Scientist: How does an antibody grip a surface that mixes acidic side chains, small hydrophobic patches and a strand with backbone groups available for hydrogen bonding? That is the problem at this site on an antitoxin from Bdellovibrionales.

The target sequence is: MQSANAKKFRSELKDYMDAAVGEPVRINRRDGQSFILMAEEIYDEFRNEIQSLQRRLLGMNEIVDGKTKPIARGEDRTARFKKK

The starting antibody Fv, numbered sequentially along each chain, is: VH: QVQLQESGPGLVKPSETLSLTCTVSGGPPISENDTLGWIRQPPGKGLEWIGSIRIGESPYYNPSLKSRVTISVDTSKNQFSLKMNSMTAADTAVYYCARHIRPGTIDIGSPPPKPKFYWGQGTLVTVSS VL: QSALTQPPSVSGAPGQRVAISCTGSSANSESRPIIHWYQQLPRTAPKLLIYGNSVRPSGVPDRFSGSQSGTSASLVITGLQPEDEADYFCQSFGYVTGLRVFGTGTKVTVL

This is the structural model for those sequences.
């Protein structure tokens, strides 16, 4: 691949990435398939929110278990959610 | 060429409700790619975000103001609005509306559109007896 | 309640370089923030100067540049001009939370 082609590719990619730095963009391919381009910071926000929701859900399960019987000492309480 | 114009009363009595409207003109109408927002600036002080709405989603509000703020959109009139209850002297400020047009959906092979950001000129709202 | 911290003022002679820091809690909890920068000339509405940490909109001179590292962001003005005398605000943006937080603002004075 010639150096001029590499410069053109980097310039076009930069334009798409610049469009996505603040908010996600949807990219449609000619075959009808769609993709989301987003900044890594936004992807990390989604991951962190999912993990936060999972932790809150785990905490609610422990509250319900605490009302009916104590959690046995020494057991890994997270084992019930770590399958696969 | 896109213009945003705030309208509403310049004077509000304490405890009453502020109602402002932003009218969008001179460019594409409000659509699915818009985020619309309100910001205020007390005289001689910094900027404070009040809230925003992405079209098709519930509004987002500054947590310190959330209990008394409502933002709404009327796409048929190309307008969006701010209501703020229980006004006090501390709410005296210049109020700005703002519009962010996102790139949205891009067909591969087309030049990506650039995001566009617009502000109104601002309107002073004084809270006084 | 928390504004991003900026220096209250910075100054420089024409042609010099000034930098404005922006530090503190972001609009999102655990992620690196998306930072926008605004310029506000006297008695005017703010204008977007940099978005998404480092991208210049059309019409913004290339002497303005933005960067972000960790919890800190920076706006740099090189080749300082008299017309750059203004207030500058950073804003953090959390896409998922939808929250926005402005910085305290920095007055740039051209000597």
């Amino acid at each position: 691949m010639q150096s001029a082609n590499a410069k053109k590719f980097r310039s076009e990619l930069k334009d798409y990435m610049d469009a996505a730095v603040g908010e996600p963009v949807r990219i449609n391919r000619r075959d009808g398939q769609s993709f989301i381009l987003m900044a890594e910071e936004i992807y990390d926000e989604f991951r962190n929110e999912i993990q936060s929701l999972q932790r809150r859900l785990l905490g609610m399960n422990e509250i319900v278990d605490g009302k009916t019987k104590p959690i046995a000492r020494g057991e890994d309480r997270t084992a019930r959610f770590k399958k696969k | 060429q896109v213009q945003l114009q705030e309208s509403g009363p310049g004077l509000v009595k304490p405890s009453e409700t502020l109602s402002l409207t932003c009218t969008v003109s001179g460019g594409p109408p409000i659509s699915e790619n818009d985020t619309l927002g309100w910001i205020r600036q007390p005289p001689g002080k910094g900027l404070e975000w009040i809230g925003s709405i992405r079209i098709g989603e519930s509004p987002y509000y500054n947590p310190s103001l959330k209990s008394r703020v409502t933002i709404s959109v009327d796409t048929s009139k190309n307008q969006f609005s701010l209501k703020m209850n229980s006004m006090t002297a501390a709410d005296t400020a210049v109020y700005y509306c703002a519009r962010h047009i996102r790139p949205g959906t891009i067909d591969i092979g087309s030049p990506p559109p650039k995001p566009k950001f617009y502000w109104g000129q601002g309107t002073l709202v004084t809270v006084s007896s | 309640q928390s504004a991003l911290t900026q220096p209250p003022s910075v100054s420089g002679a024409p042609g010099q370089r000034v930098a404005i820091s922006c530090t503190g809690s972001s609009a999102n909890s655990e992620s690196r923030p998306i930072i926008h920068w605004y310029q506000q000339l006297p008695r005017t509405a703010p204008k977007l100067l940099i978005y998404g940490n480092s991208v210049r909109p059309s019409g913004v001179p290339d002497r303005f540049s933005g960067s972000q590292s960790g919890t800190s962001a920076s706006l740099v003005i090189t080749g300082l001009q008299p017309e750059d005398e203004a207030d500058y605000f950073c804003q953090s943006f959390g896409y998922v939370t939808g929250l926005r937080v402005f910085g305290t603002g920095t007055k740039v004075t051209v000597l």

Colleague: All structures and outcomes here come from computation, and none has been confirmed by experiment. At the start, heavy-chain CDR-H3 pairs its backbone with target Arg26 and Asn28, while the light chain covers the target loop around Val21 and the helix around Glu45. Each variant is compared with the parent sequence, meaning the best design so far.

Scientist: Take light-chain Ser31 to Ala with light-chain Gly52 to Leu. The serine hydrogen-bonds to target Asn48, and the glycine grazes target Val21. Does this raise, lower or preserve binding?

Colleague: It lowers predicted binding sharply, so the parent stays. No reliable pose emerges, and either a lost hydrogen bond or crowding by leucine could be responsible.

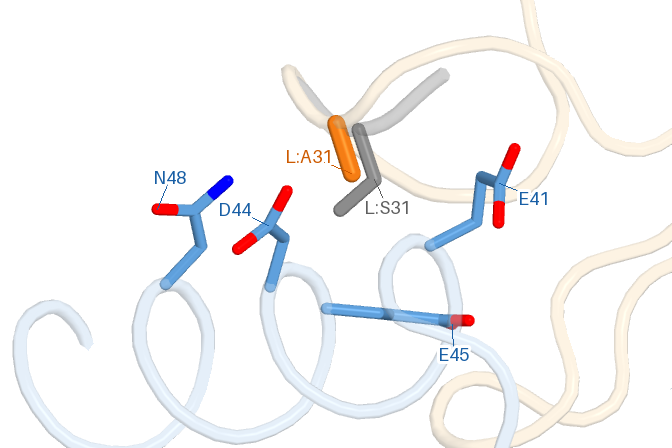
Light-chain Ser31 to Ala, with the old side chain gray, the new one orange, and target Glu41, Asp44, Glu45 and Asn48 blue. Only one of the repeated predictions is pictured each time, with dashes for its possible hydrogen bonds; the text follows the consensus of the predictions, so the two can differ.

Scientist: Heavy-chain Arg54 brushes target Glu23. Heavy-chain Ile106 rests on target Tyr16 and Val25 and pairs with the strand. Would Arg54 to Asp with Ile106 to Glu compromise the hold?

Colleague: Yes, severely, by prediction, leaving no trustworthy pose. Burying a carboxylate in a hydrophobic patch is probably costly, though aspartate near target Glu23 may also hurt.

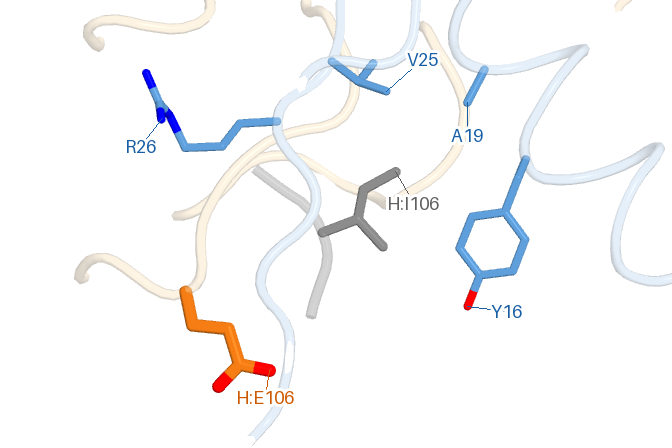
Heavy-chain Ile106 to Glu, laid onto the parent's pose beside target Tyr16, Ala19, Val25 and Arg26.

Scientist: Give me a call on heavy-chain Arg54 to Tyr alone, at that glancing contact with target Glu23: keep, cut or indifferent?

Colleague: Indifferent; predicted binding is flat, and ties leave the parent in place. Tyrosine hydrogen-bonds to target Glu23 and touches target Arg80, but heavy-chain His100 loses its bond to that glutamate, perhaps an even trade.

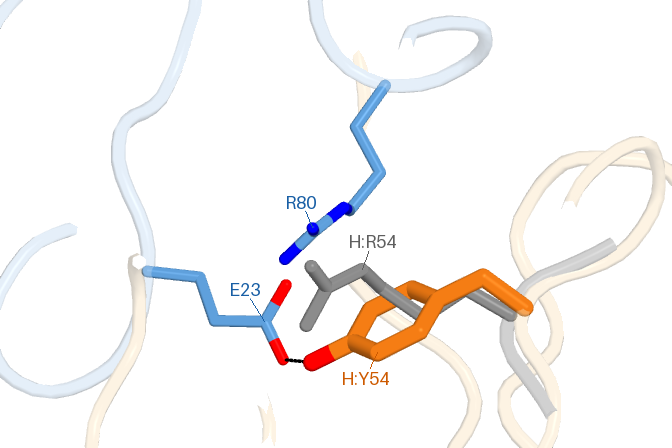
Heavy-chain Arg54 to Tyr near target Glu23 and Arg80, with the old binder laid onto the new pose.

Scientist: Heavy-chain Thr105 leans on target Arg26, while light-chain Glu30 touches target Asn48 and forms a salt bridge with target Arg55. Does Thr105 to Asn with Glu30 to Arg compromise binding?

Colleague: No, it is predicted to match the parent. Asparagine keeps the threonine's contact, and arginine sits near the like-charged target Arg55, suggesting that the salt bridge contributes little.

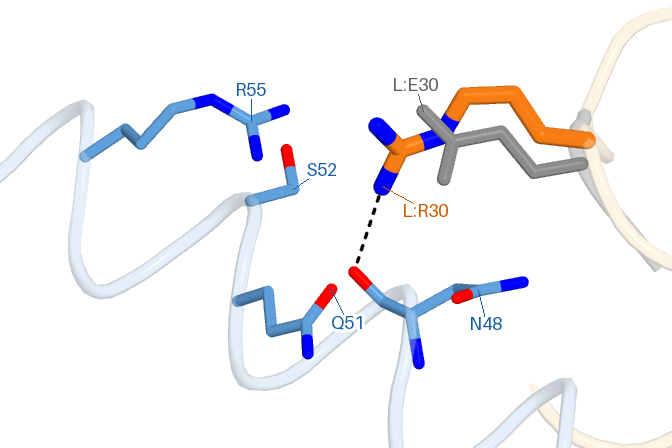
Light-chain Glu30 to Arg near target Asn48 and Arg55.

Scientist: Light-chain Phe93 lies against target Glu23, which light-chain Arg100 just reaches. What does Phe93 to Lys with Arg100 to Glu do to binding?

Colleague: It preserves predicted binding. Neither new residue keeps a steady target contact, so both original contacts look dispensable.

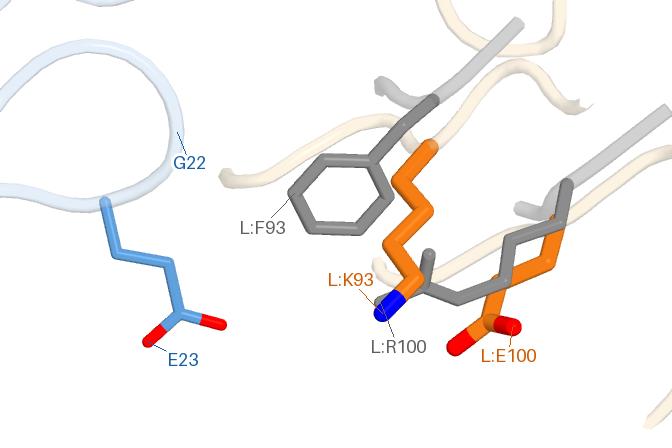
Light-chain Phe93 to Lys and Arg100 to Glu near target Gly22 and Glu23.

Scientist: Would heavy-chain Ile108 to Gln with light-chain Phe93 to Ile loosen the hold? Ile108 contacts target Ile27 and Arg29 and pairs with target Asn28; Phe93 meets target Glu23.

Colleague: Unlikely; the modelled hold stays about the same. Light-chain Ile93 loses contact. Glutamine gives up target Ile27 but keeps the pairing and bonds to the backbone of target Arg30, which may compensate.

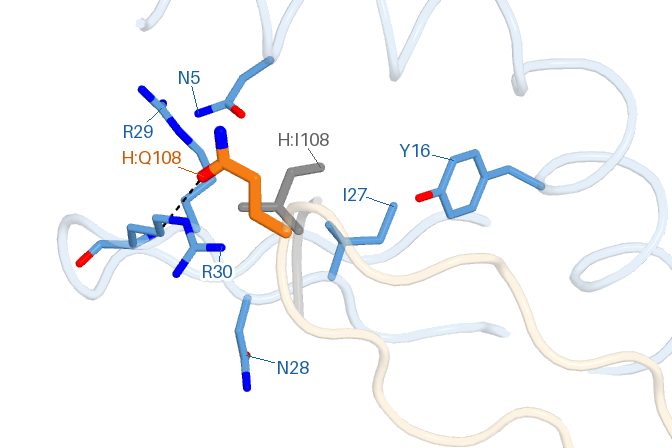
Heavy-chain Ile108 to Gln near target Ile27, Asn28, Arg29 and Arg30.

Scientist: Heavy-chain Gly104 bonds backbone to backbone with target Arg26. What is your call on Gly104 to Leu?

Colleague: Indifferent; computed binding hardly moves. The bond survives, presumably because it needs no particular side chain, while nearby contacts are both gained and lost.

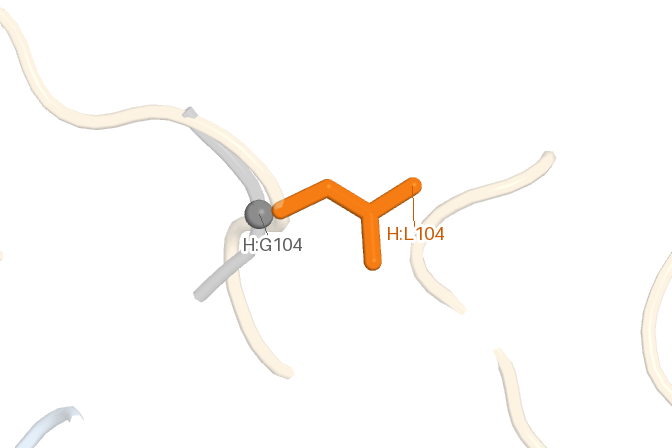
Heavy-chain Gly104 to Leu, with no target residue close enough to draw.

Scientist: Light-chain Gly94 only skims target Glu45. Does Gly94 to Arg compromise binding?

Colleague: No, it is a predicted improvement and enters the parent sequence. Arginine lies against target Glu45, and new hydrogen bonds link light-chain Asn53 to target Glu41 and the light-chain Thr97 backbone to target Glu45. A long, positive side chain plausibly suits this acidic helix, although no salt bridge appears.

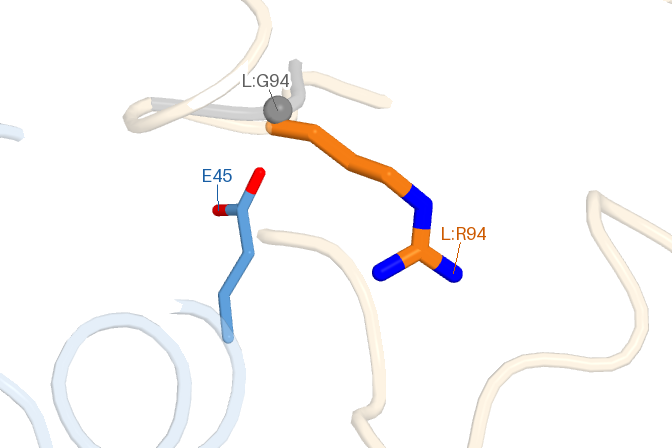
Light-chain Gly94 to Arg beside target Glu45.

Scientist: Light-chain Glu30 now grazes target Asn48 and Gln51, and light-chain Ser31 sits against target Asp44 and Glu45. Does Glu30 to Gly with Ser31 to Val raise, lower or preserve binding?

Colleague: It preserves it, by prediction. Glycine makes no steady contact, and valine adds target Asn48, perhaps offsetting the loss of the light-chain Asn53 hydrogen bond.

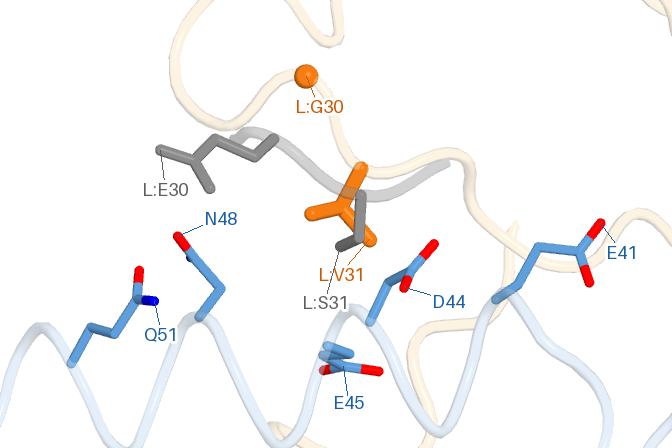
Light-chain Glu30 to Gly and Ser31 to Val near target Asp44, Glu45, Asn48 and Gln51.

Scientist: Would heavy-chain Pro103 to Val with heavy-chain Gly104 to Leu weaken the hold? The proline nestles against target Ala19 and Val25, and the glycine pairs with target Arg26.

Colleague: Unlikely; the predicted hold tightens, and both swaps carry forward. Valine touches target Val25, the pairing persists, and heavy-chain Ile106 and Ile108 gain packing, though some hydrogen bonds elsewhere disappear. Leucine alone is neutral in the earlier parent, so valine or the combination may let the loop settle better.

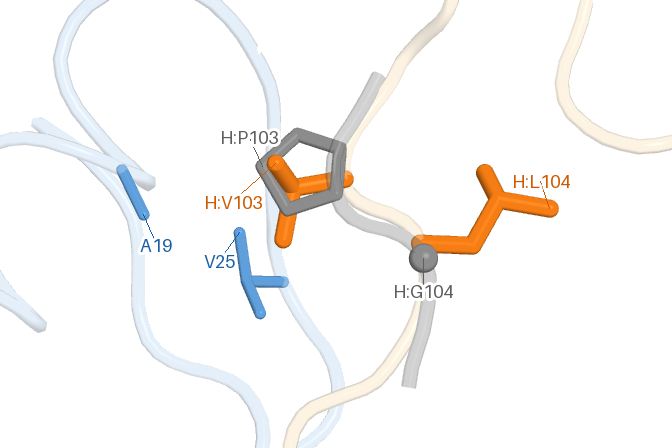
Heavy-chain Pro103 to Val and Gly104 to Leu near target Ala19 and Val25.

Scientist: Heavy-chain Asp107 hydrogen-bonds to target Asn28, and light-chain Ser31 still meets target Asp44 and Glu45. Asp107 to Glu with Ser31 to Val: keep, cut or indifferent?

Colleague: Indifferent; expected binding is level. Glutamate keeps the bond and adds packing, and valine again reaches target Asn48. These extra contacts seem to count for little.

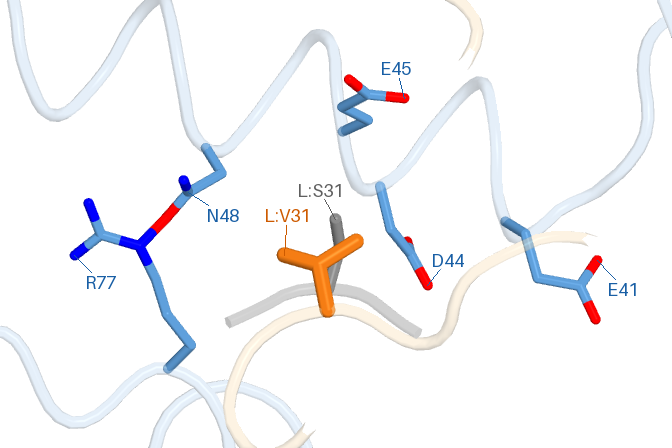
Light-chain Ser31 to Val near target Asp44, Glu45 and Asn48.

Scientist: Heavy-chain Pro112 rests on target Asp15 and Tyr16, while heavy-chain Pro115 has no stable contact. Does Pro112 to Val with Pro115 to Asn compromise binding?

Colleague: No, computed binding improves, and both join the parent sequence. Valine keeps the same partners, and asparagine hydrogen-bonds to the backbone of target Ala19. That bond or a less constrained loop could explain the gain, but neither swap is tested alone.

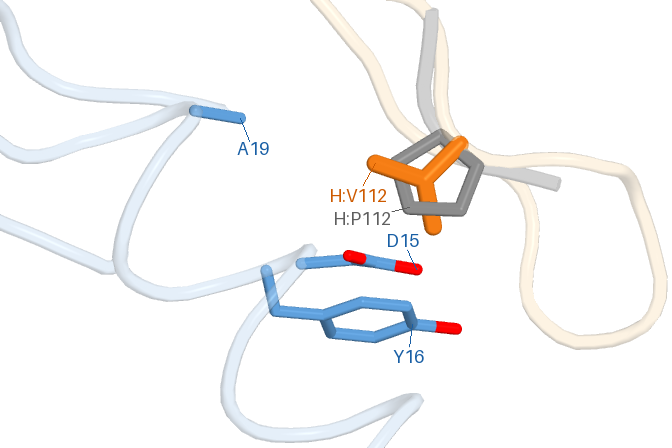
Heavy-chain Pro112 to Val near target Asp15, Tyr16 and Ala19.

Scientist: Heavy-chain Val103 now contacts target Ala19 and Val25, and heavy-chain Gly109 brushes target Tyr16 and Arg30. Which way does Val103 to Phe with Gly109 to Leu move binding, if at all?

Colleague: It lowers predicted binding. Leucine reaches target Arg30, but phenylalanine scarcely meets target Val25, and heavy-chain Asn115 loses its bond. The ring may be too large for this spot, though leucine could share the blame.

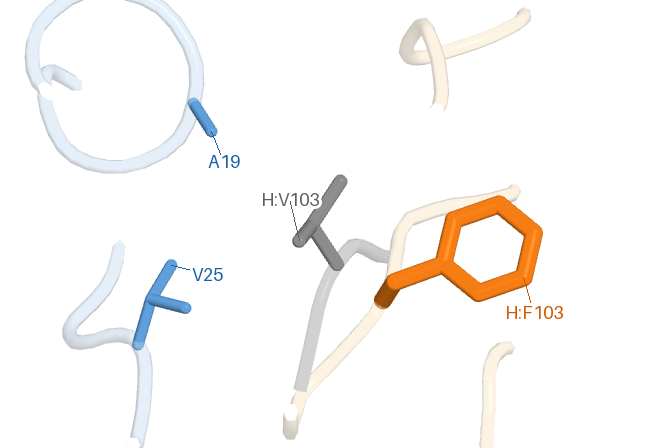
Heavy-chain Val103 to Phe near target Ala19 and Val25.

Scientist: Would heavy-chain Gly109 to Glu with light-chain Gly52 to Tyr compromise the hold? The first glycine skims target Tyr16 and Arg30, the second target Val21.

Colleague: Yes, the modelled hold is far weaker. Glutamate forms a salt bridge with target Arg30 and tyrosine covers target Val21 and Gly22, yet heavy-chain Asn115 and light-chain Arg32 and Tyr51 each lose a contact. The tyrosine may be wedging the surfaces apart.

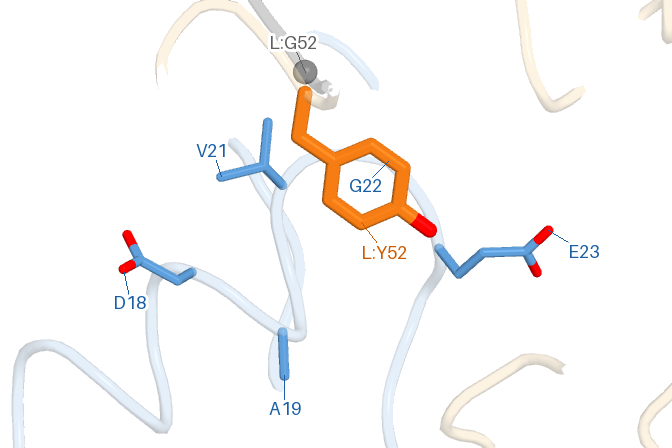
Light-chain Gly52 to Tyr near target Asp18, Val21 and Gly22.

Scientist: Light-chain Arg32 forms a salt bridge with target Glu41, and light-chain Tyr95 spans target Glu23, Pro24, Ile42 and Phe46. Your call on Arg32 to Lys with Tyr95 to Ile?

Colleague: Indifferent; predicted binding is about equal. Lysine keeps the contact without the salt bridge. Isoleucine retains the hydrophobic partners and a backbone bond to target Glu45, so an aromatic ring seems optional.

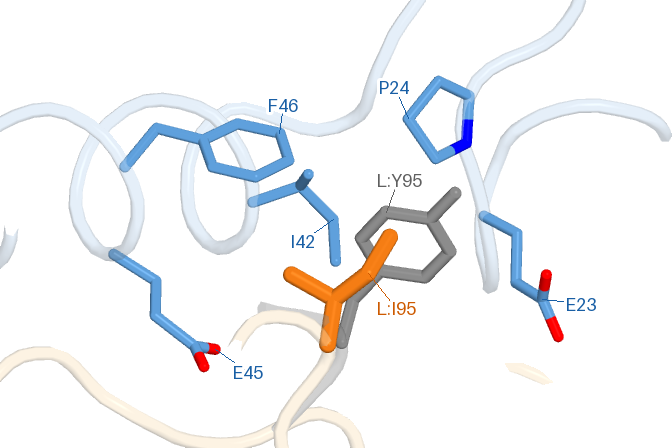
Light-chain Tyr95 to Ile near target Pro24, Ile42, Glu45 and Phe46.

Scientist: Does heavy-chain Val103 to Ile with light-chain Gly52 to Leu compromise binding? The valine sits on target Ala19 and Val25, and the glycine grazes target Val21.

Colleague: Yes, the predicted loss is large. Both new side chains make only faint contact, and light-chain Tyr51 comes off target Val21 and Gly22. Every variant enlarging light-chain Gly52 so far fares very badly, which suggests crowding there, although each carries a second swap.

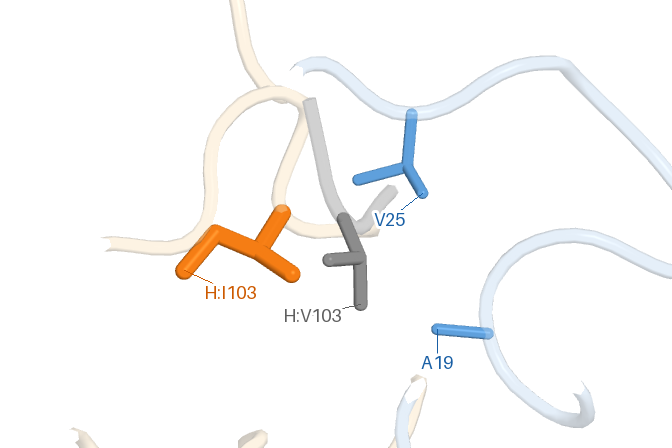
Heavy-chain Val103 to Ile near target Ala19 and Val25.

Scientist: Heavy-chain Gly109 lightly touches target Tyr16 and Arg30, and light-chain Ile34 lies against target Glu41 and Ile42. Does Gly109 to Asp with Ile34 to Arg raise, lower or preserve binding?

Colleague: It preserves computed binding. Aspartate forms a salt bridge with target Arg30, and arginine forms one with target Glu41. Contacts lost elsewhere and the cost of stripping water from the charges may cancel the benefit.

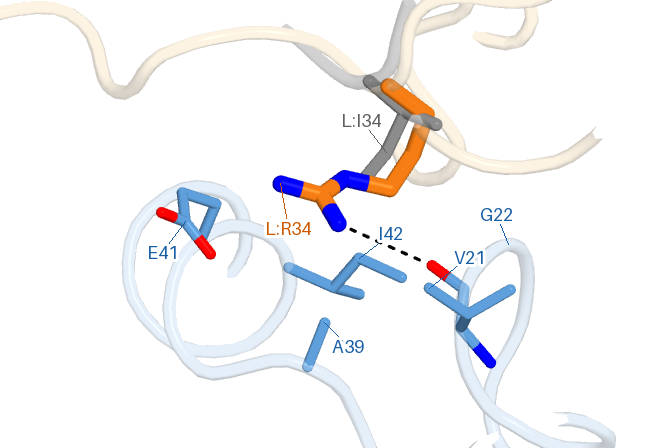
Light-chain Ile34 to Arg near target Val21, Gly22, Glu41 and Ile42.

Scientist: Would heavy-chain Gly109 to Thr with light-chain Tyr95 to Gln loosen the hold? The glycine borders target Tyr16 and Arg30, and the tyrosine covers target Glu23, Pro24, Ile42 and Phe46.

Colleague: Yes, it is predicted to weaken. Threonine meets target Arg30, while heavy-chain Ile106 and Ile108 both lose target Ile27. Glutamine keeps most of the tyrosine's partners, but its polar amide probably suits them less well. Either swap could be responsible.

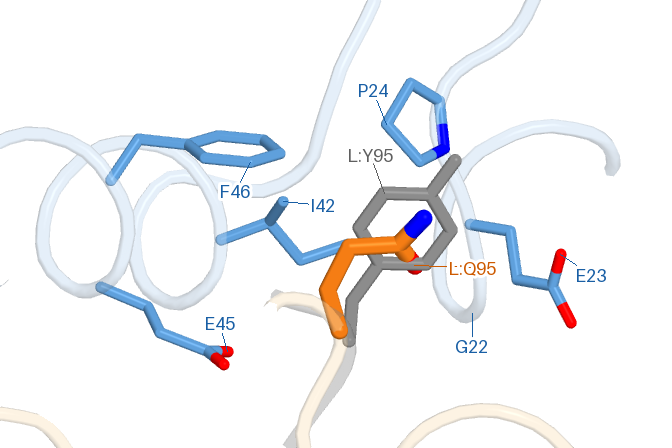
Light-chain Tyr95 to Gln near target Pro24, Ile42, Glu45 and Phe46.

Scientist: Which design comes out best overall?

Colleague: The one carrying light-chain Gly94 to Arg and heavy-chain Pro103 to Val, Gly104 to Leu, Pro112 to Val and Pro115 to Asn. It is predicted to bind far better than the start, with moderate confidence in the interface.

Its sequence is: VH: QVQLQESGPGLVKPSETLSLTCTVSGGPPISENDTLGWIRQPPGKGLEWIGSIRIGESPYYNPSLKSRVTISVDTSKNQFSLKMNSMTAADTAVYYCARHIRVLTIDIGSPVPKNKFYWGQGTLVTVSS VL: QSALTQPPSVSGAPGQRVAISCTGSSANSESRPIIHWYQQLPRTAPKLLIYGNSVRPSGVPDRFSGSQSGTSASLVITGLQPEDEADYFCQSFRYVTGLRVFGTGTKVTVL

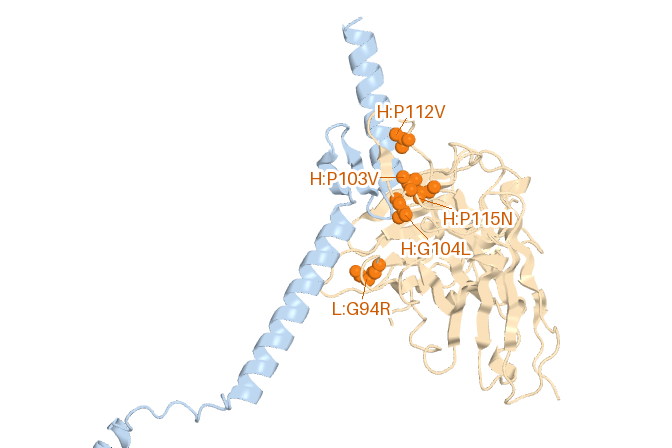
The final complex, with the target pale blue, the binder pale orange, and side chains that differ from the start as orange spheres.

Scientist: So what does this target want from a binder?

Colleague: The predictions favor a heavy-chain loop whose backbone at 104, 106 and 108 pairs with target Arg26 and Asn28, with a hydrophobic side chain at 106 against target Tyr16, Val25 and Ile27. They also favor compact valines at heavy-chain 103 and 112 and a hydrogen-bonding asparagine at 115, though that evidence comes from paired swaps.

On the light chain, they favor arginine at 94 against target Glu45 and a hydrophobic side chain, aromatic or branched, at 95 over target Pro24, Ile42 and Phe46. Light-chain 30 and 93 tolerate varied chemistry.

Above all, they favor leaving light-chain Gly52 small. Variants with an acid at heavy-chain 106, something bulkier than valine at heavy-chain 103, or glutamine at light-chain 95 also fare worse, although none isolates that swap. Extra salt bridges bring no dependable predicted gain, so avoid adding them at the expense of existing packing.